The target is the plasmid stabilization system protein from Planctomycetia, possibly a single domain of it, and the binder is a nanobody, a single antibody domain that grips with three loops.

The target sequence is: MSFRLNVTNRARDDITRNASWWAENHSLDEALTWYDSVYDQLNELLAFPESHGLAAENDAFPYELREKLVGGKKRTYRAIFTIEGAEIRVLTIRRAAQRAITPDDA

The starting binder sequence is: QVQLQESGGGLVQAGGSLRLSCTYSGQISSIRLVGWFRQAPGKERETVATISVPLGIAQYADAVKGRFTISRDNAKDTVYLEMNSLKPEDTAVYYCASNSRGRGTSSFDNWGQGTQVTVSS

Predicted complex (target, then binder):
């Protein structure tokens, strides 16, 4: 099966906002490294998207949610995505400490 | 491969303003920073300003802070340098250059041809 990755506008905005936090709290070089690594890790979904576990929020959604941890060990982020046919749709990127998302958030 | 083209240079009186443009093409998804650099006759090339293309974060050399503004328009694949309160010592050939993904932020590997800025007294 050949998959395609759709990083939604919401997820792209989340990535930019979090990269700006890295720039403000660490350095521009670390922010750009983090930014690149997140996109690399999202692209890894193309190989085995169904190998990633269900998100904790899954039962609150009318479709299946999965998550992949991204961003490295200093701060843990959840990439929350769904699979529809051949499309992997990344809905949002959140800190692990953020509140659970709801269908209204997606 | 990234290609860069500068425009907007010219002759201006001291105290005046110019806006330089740097349009990039090719493998543009690899671009992390675009910078403006300048070289006056007999001097080494120096950094003027840089901006992160995905993030919009700008940095400036001390000599131009408060007078120059770097900005980006990702819809047009263009970075601008607005130069105000120009001084004769700003006279130089101005170059834009890009830093690529996977490189440190001090390594610029693609360069434009340059545009002349001349500030007369």
């Amino acid at each position: 099966m050949s998959f395609r990755l759709n990083v939604t506008n919401r997820a792209r905005d989340d990535i930019t906002r979090n990269a700006s936090w890295w720039a403000e709290n660490h350095s521009l070089d670390e922010a750009l490294t983090w930014y690149d690594s997140v996109y690399d890790q999202l692209n890894e979904l193309l190989a085995f998207p169904e190998s990633h576990g269900l998100a904790a929020e899954n039962d609150a959604f009318p479709y299946e949610l999965r998550e992949k941890l991204v961003g490295g060990k200093k701060r843990t982020y959840r990439a929350i995505f769904t699979i529809e046919g051949a499309e992997i749709r990344v809905l949002t990127i959140r800190r692990a400490a953020q509140r659970a998302i709801t269908p209204d958030d997606a | 491969q990234v290609q860069l083209q500068e425009s907007g240079g010219g002759l201006v009186q001291a105290g005046g303003s110019l806006r330089l443009s740097c349009t990039y093409s090719g493998q543009i998804s690899s671009i992390r920073l675009v910078g403006w650099f300048r070289q006056a006759p007999g001097k080494e090339r120096e950094t003027v300003a840089t901006i992160s293309v995905p993030l919009g974060i700008a940095q400036y050399a001390d000599a131009v802070k408060g007078r120059f503004t770097i900005s980006r328009d990702n819809a047009k694949d263009t970075v601008y340098l607005e130069m105000n309160s120009l001084k004769p010592e700003d006279t130089a050939v101005y170059y834009c250059a890009s830093n690529s993904r996977g490189r440190g932020t001090s390594s610029f590997d693609n360069w434009g041809q340059g545009t002349q800025v001349t500030v007369s007294s």

Numbers run sequentially along each chain as shown, not by an antibody numbering scheme. The structures are computed, and so are the outcomes: each change in binding reflects how a structure prediction model rates the variant's interface, and nothing here is measured.

In the starting model, the nanobody lies across helices of the target, on a surface that mixes greasy residues with acidic ones. From the binder's first loop, Arg32 rests on target Leu32 and forms a salt bridge with target Asp36, while Leu33 also touches target Leu32. In the second loop, Pro54 meets target Tyr35, Ile57 meets target Leu28, and Leu55 nestles among target Thr16, Ala19, Leu32 and Tyr35. In the third loop, Arg101 lies against target Asp36 and pairs with target Asp40, and Thr105 sits on target Asp29. This design is the first baseline.

## Threonine 105 to aspartate

The mutation is threonine 105 to aspartate, in the binder's third loop. The variant is predicted to be a weaker binder than the baseline, which stays in place. Thr105 rests against target Asp29, and the model finds no reliable placement for the aspartate that replaces it. A likely reason is charge: the mutation sets a second negative group beside an acidic target residue.

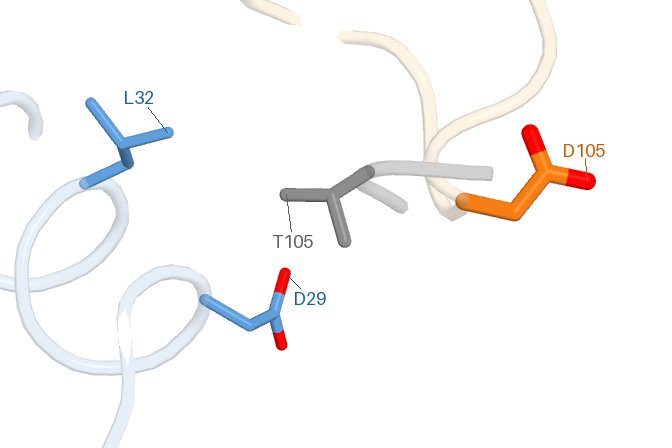
Threonine 105 to aspartate, laid onto the earlier design's pose, with the old side chain gray, the new one orange, and target Asp29 and Leu32 blue. Here and below, any dashes link polar atoms that lie close in one sampled model; the discussion ignores those that don't recur across predictions.

## Threonine 105 to valine

The same position now changes from threonine to valine. The interaction made by this variant is predicted to keep the strength of the baseline, which is retained. Val105 sits on target Asp29 just as Thr105 does. Valine is close to threonine in size but has no hydroxyl, so the similar result probably reflects the similar shape.

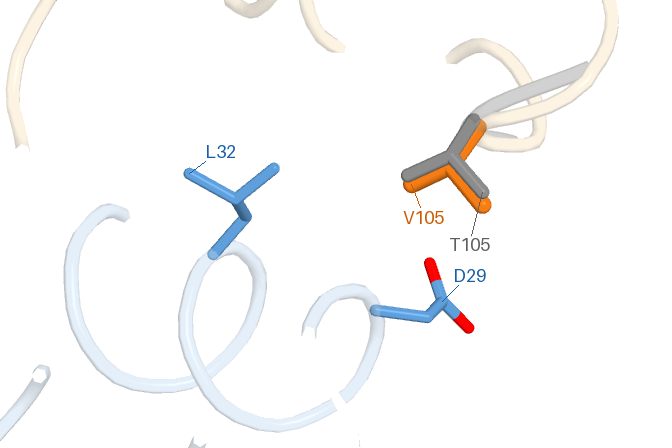
Threonine 105 to valine, shown with target Asp29 and Leu32.

## Mutations at 32, 33, 55 and 104

Four mutations arrive together: arginine 32 to serine, leucine 33 to alanine, leucine 55 to phenylalanine and glycine 104 to serine. The combination is worth a look, because it is predicted to impair binding to the target severely. The baseline does not change. Before the mutations, Arg32 pairs with target Asp36, Leu33 and Leu55 cover greasy surface including target Leu32, and Gly104 only grazes target Asp29. Afterward, none of the four has a dependable position. Losing the positive charge at 32 may contribute, but the mutations cannot be judged separately.

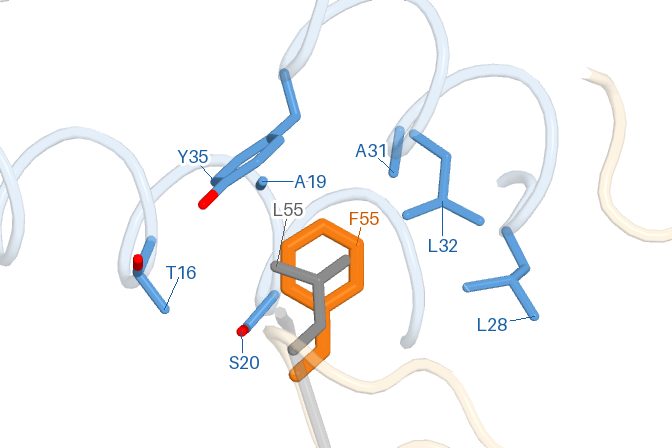
Leucine 55 to phenylalanine, shown among target residues including Thr16, Ala19, Leu32 and Tyr35.

## Alanine 58 to proline

Alanine 58, in the second loop, becomes proline. The variant is predicted to be no different from the baseline in binding, and the baseline is kept. Neither Ala58 nor Pro58 makes a lasting contact with the target. The position appears to lie outside the working interface, which would explain why a stiffer residue there changes so little.

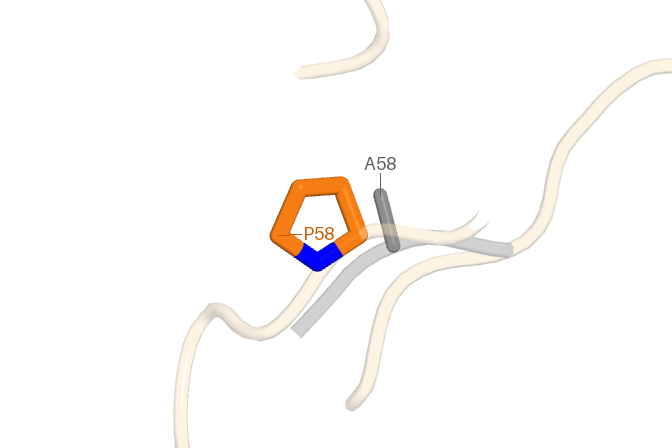
Alanine 58 to proline, with no target residue close enough to be drawn.

## Mutations at 33, 55, 103 and 105

This variant combines leucine 33 to isoleucine, leucine 55 to threonine, arginine 103 to tyrosine and threonine 105 to valine. Its interaction is predicted to lose a great deal of strength against the baseline, which remains. Leu33 and Leu55 both touch target Leu32, while Arg103 brushes target Asp29 and Thr105 rests on it. The model is unsure of all four replacements. Valine 105 was neutral alone in this same baseline, so the trouble more likely involves the other mutations. Threonine's shorter, more polar side chain is one candidate, though not an isolated one.

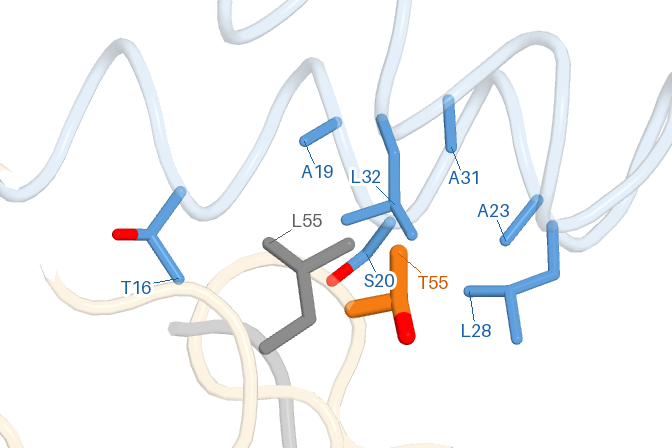
Leucine 55 to threonine, shown among target residues including Thr16, Ala19, Leu28 and Leu32.

## Proline 54 to isoleucine

Proline 54, in the second loop, becomes isoleucine. The mutation is worth a look, because it is not expected to move binding to the target; the baseline carries on. Ile54 still lies against target Tyr35, as Pro54 does. Nearby, Leu55 gives up its contact with target Tyr35 and Ile57 its contact with target Leu28, yet the prediction holds level. Both proline and isoleucine offer a nonpolar surface to the tyrosine, which may be what matters here.

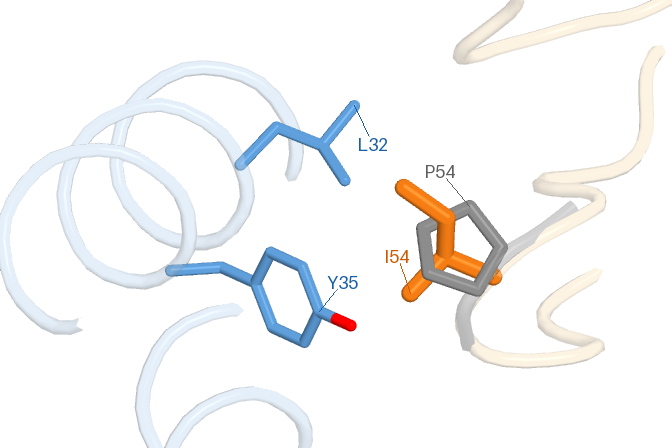
Proline 54 to isoleucine, shown with target Leu32 and Tyr35.

## Mutations at 54, 55, 101 and 105

Here proline 54, leucine 55 and threonine 105 all become tyrosine, and arginine 101 becomes glycine. The variant is predicted to be a far weaker binder than the baseline, which is unchanged. Pro54 and Leu55 cover the greasy patch around target Tyr35, Arg101 answers target Asp36 and Asp40, and Thr105 meets target Asp29. No replacement is placed with confidence. Glycine removes the charge that faced two aspartates, and three bulky rings may crowd the surface, but the contributions cannot be divided.

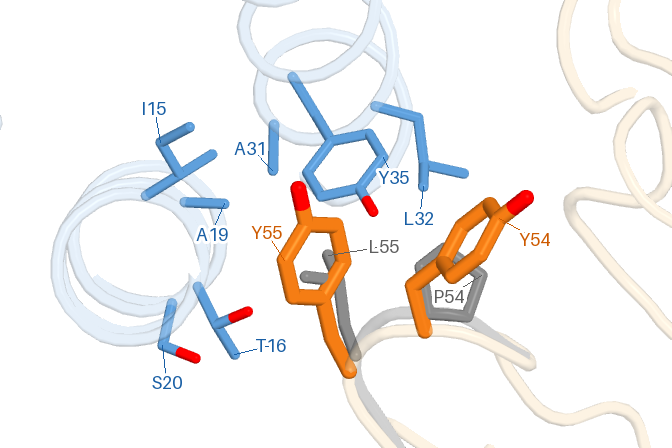
Proline 54 to tyrosine and leucine 55 to tyrosine, laid onto the earlier design's pose, near target residues including Thr16, Ala19, Leu32 and Tyr35.

## Serine 52 to threonine

Serine 52, in the second loop, becomes threonine. The interaction made by this variant is predicted to gain strength over the baseline, so it becomes the new baseline. Ser52 only skims target Leu28 and Leu32, whereas Thr52 sits firmly against both. Threonine's extra methyl group, suited to greasy neighbors, probably helps. Elsewhere, Thr105 reaches target Leu28 and hydrogen-bonds to target Asp29 through both backbone and side chain, while Leu33 loosens from target Leu32.

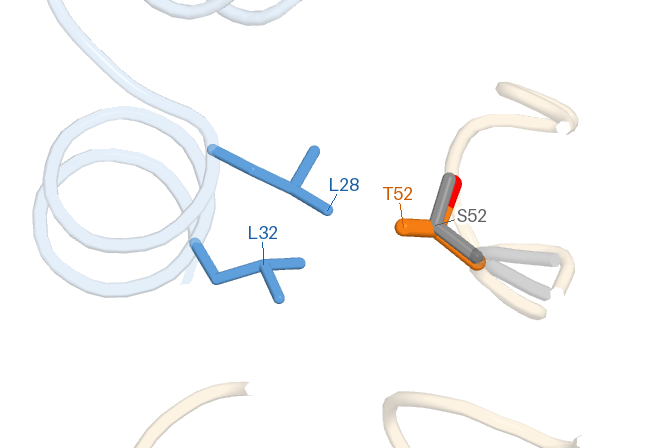
Serine 52 to threonine, shown with target Leu28 and Leu32.

## Mutations at 32, 55, 57 and 101

Four mutations are made on the new baseline: arginine 32 to phenylalanine, leucine 55 to serine, isoleucine 57 to threonine and arginine 101 to phenylalanine. They are worth a look, because together they are predicted to impair binding to the target severely. The baseline stays. Arg32 pairs with target Asp36, and Arg101 now bridges to both target Asp36 and Asp40; Leu55 and Ile57 supply greasy contacts, the latter with target Leu28. All four replacements lack a settled position. The set reverses the local chemistry, putting uncharged rings before acids and polar groups before greasy residues, which plausibly explains the loss as a whole.

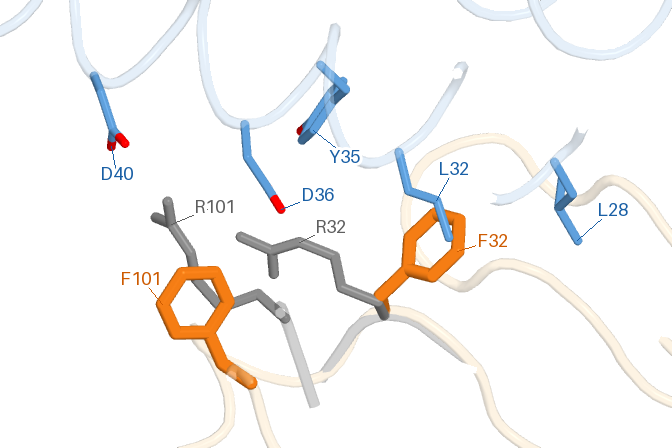
Arginine 32 to phenylalanine and arginine 101 to phenylalanine, laid onto the earlier design's pose, near target residues including Leu32, Asp36 and Asp40.

## Proline 54 to serine

Proline 54 becomes serine. The variant is predicted to be a much weaker binder than the baseline, which is kept. Ser54 still touches target Tyr35, but Leu55 no longer meets target Leu32, and the backbone hydrogen bond from Thr105 to target Asp29 disappears. Serine is small and polar, so it probably offers the tyrosine a poorer surface than proline or isoleucine.

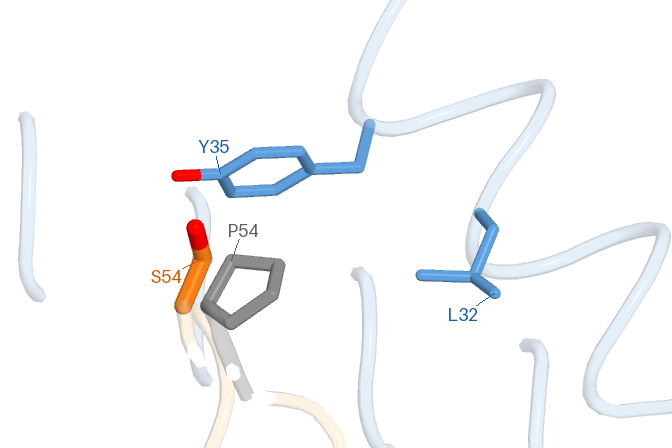
Proline 54 to serine, shown with target Leu32 and Tyr35.

## Mutations at 33, 100, 104 and 105

The mutations are leucine 33 to valine, serine 100 to threonine, glycine 104 to serine and threonine 105 to valine. The interaction made by this variant is predicted to gain strength over the baseline, and the variant takes its place. The contacts hardly explain why. Residue 33 shifts from grazing target Leu28 to grazing target Leu32, residue 100 touches nothing steadily before or after, and residue 104 only brushes target Asp29 either way. Val105 keeps its contacts with target Leu28 and Asp29 and its backbone hydrogen bond to the aspartate, but loses the side-chain one. The gain belongs to the set.

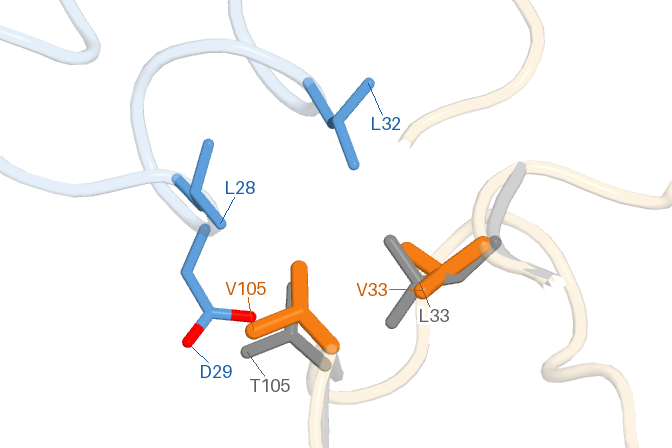
Threonine 105 to valine and leucine 33 to valine, shown with target Leu28, Asp29 and Leu32.

## Valine 105 to leucine

Valine 105 becomes leucine. The mutation is worth a look, because it is predicted to impair binding to the target. The baseline holds. Leu105 still rests on target Leu28 and Asp29, but the backbone hydrogen bond to Asp29 is gone. Leucine is larger than valine, and the added bulk may disturb that close approach.

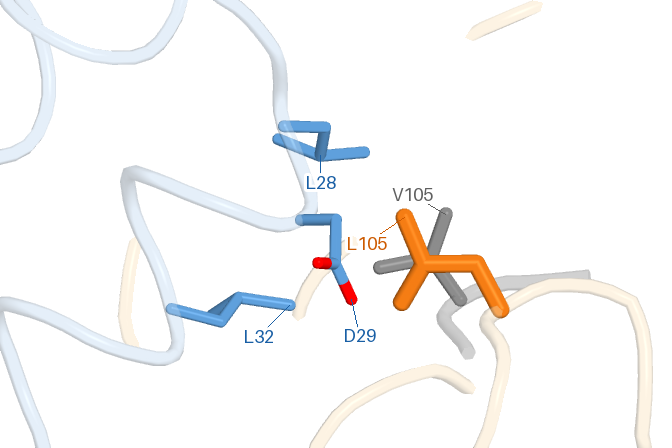
Valine 105 to leucine, shown with target Leu28, Asp29 and Leu32.

## Mutations at 54, 101, 104 and 105

This set is proline 54 to serine, arginine 101 to valine, serine 104 to glycine and valine 105 to proline. The variant is predicted to be a far weaker binder than the baseline, which survives intact. Pro54 touches target Tyr35, Arg101 bridges to target Asp36 and Asp40, Ser104 skims target Asp29, and Val105 lies on target Leu28 and Asp29. The replacements have no trustworthy positions. Serine 54 was harmful alone in the previous baseline, and valine 101 gives up a useful charge; either could contribute.

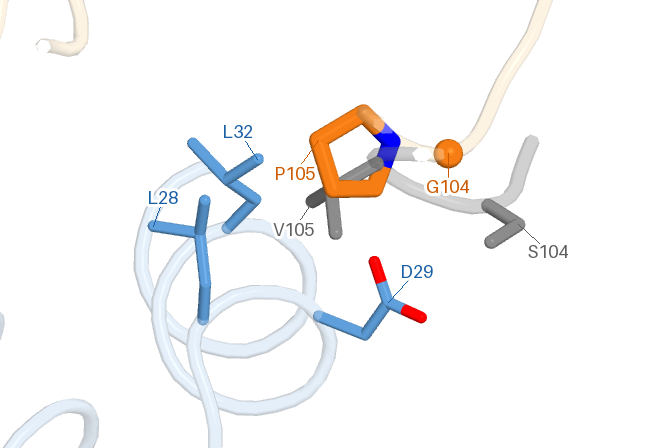
Valine 105 to proline and serine 104 to glycine, shown with target Leu28, Asp29 and Leu32.

## Arginine 32 to glutamine

Arginine 32, in the first loop, becomes glutamine. The interaction made by this variant is predicted to lose much of its strength against the baseline, which is retained. Gln32 stays on target Leu32 and still reaches target Asp36, but with a hydrogen bond instead of a salt bridge. Pro54 gains a contact with target Leu32, while Val105 loses its backbone hydrogen bond to target Asp29. Glutamine is polar but uncharged, so the missing positive charge is the likeliest reason.

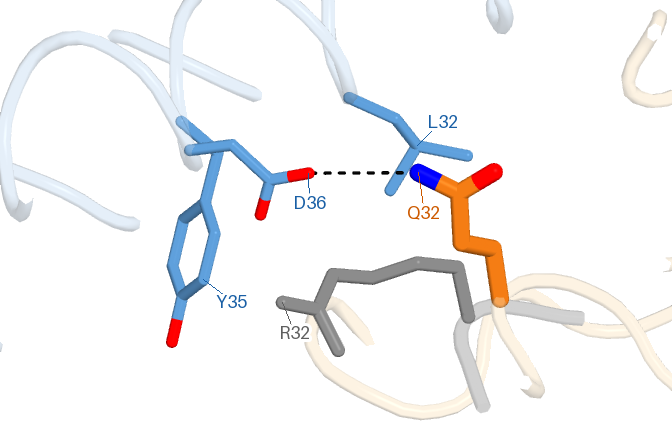
Arginine 32 to glutamine, shown with target Leu32, Tyr35 and Asp36.

## Mutations at 32, 52, 55 and 101

Now arginine 32 becomes tyrosine, threonine 52 glycine, leucine 55 valine and arginine 101 asparagine. The combination is worth a look, because it is predicted to impair binding to the target severely. The baseline does not move. Both arginines face target acids, Thr52 sits on target Leu28, and Leu55 fills the patch around target Leu32 and Tyr35. None of the new side chains is placed reliably. Two positive charges vanish and two greasy contacts shrink, a plausible joint cause.

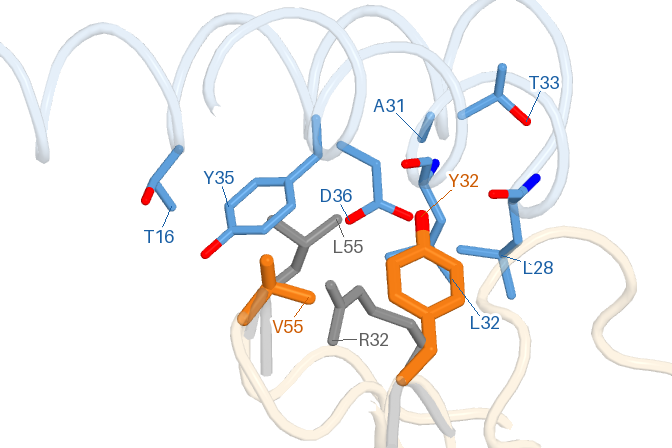
Leucine 55 to valine and arginine 32 to tyrosine, laid onto the earlier design's pose, near target residues including Thr16, Leu32, Tyr35 and Asp36.

## Mutations at 32, 54, 101 and 104

The mutations are arginine 32 to glycine, proline 54 to serine, arginine 101 to valine and serine 104 to glycine. The variant is predicted to be a far weaker binder than the baseline, which again stands. Arg32 and Arg101 hold target Asp36 and Asp40, Pro54 covers target Tyr35, and Ser104 barely meets target Asp29. The model commits to no position for the replacements. Losing both arginines' charge probably matters, though the set cannot be untangled.

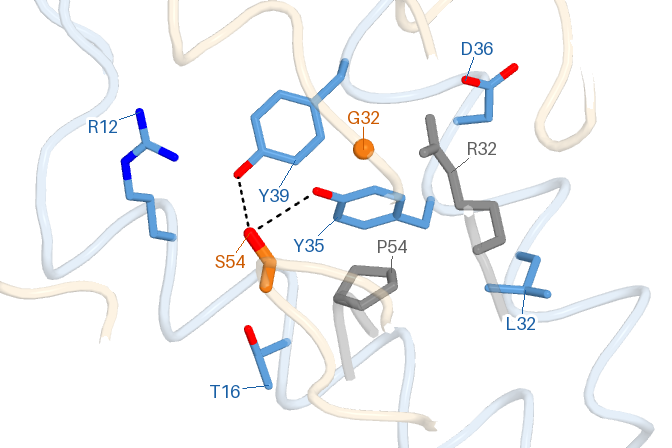
Proline 54 to serine and arginine 32 to glycine, shown near target residues including Leu32, Tyr35 and Asp36.

## The final design

The last baseline is the best design overall. It differs from the start by threonine 52, valine 33, threonine 100, serine 104 and valine 105, and it is predicted to bind far better than the starting design, through an interface the model places with confidence.

The final binder sequence is: QVQLQESGGGLVQAGGSLRLSCTYSGQISSIRVVGWFRQAPGKERETVATITVPLGIAQYADAVKGRFTISRDNAKDTVYLEMNSLKPEDTAVYYCASNTRGRSVSSFDNWGQGTQVTVSS

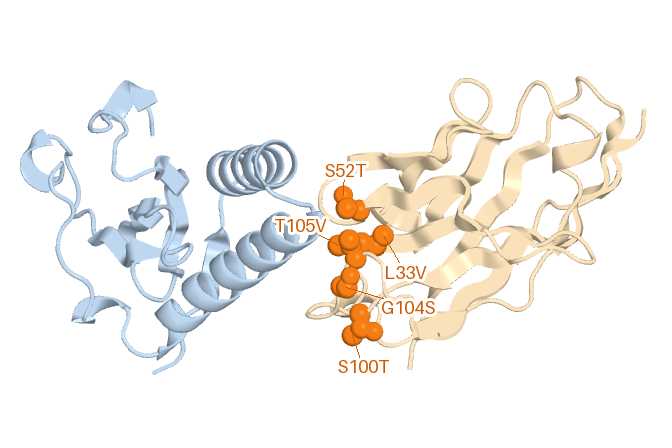
The whole final complex, with the target pale blue, the binder pale orange, and the side chains that differ from the start shown as orange spheres.

## What this target wants from a binder

The predictions favor a binder that matches two kinds of surface at once: acidic residues on the target's helices, and the greasy patch between them.

For the acids, they favor arginine at 32 and 101. The case is clearest at 32, where even glutamine, tested alone, costs much of the predicted strength. Every replacement at 101 also removes the charge and accompanies a large loss, but always alongside other mutations.

For the greasy patch, they favor a nonpolar residue at 54, where proline and isoleucine serve about equally and serine does not. Threonine at 52 is supported by a mutation tested alone. Leucine at 55 and isoleucine at 57 look worth keeping, since every variant that changes them fares far worse, but neither position was tested alone.

Beside target Asp29, position 105 favors a compact, uncharged side chain such as threonine or valine. Aspartate and the larger leucine each weaken the prediction on their own. The changes at 33, 100 and 104 help only as part of a set that includes valine 105, so their separate value is unknown. Position 58 seems free to vary, at least to proline.

What to avoid, then, is negative charge near target Asp29, loss of positive charge opposite target Asp36 and Asp40, and small polar side chains against target Tyr35. A contact that survives a mutation is no guarantee: serine 54 and glutamine 32 both still touch their target residues, and both are predicted to bind much more weakly.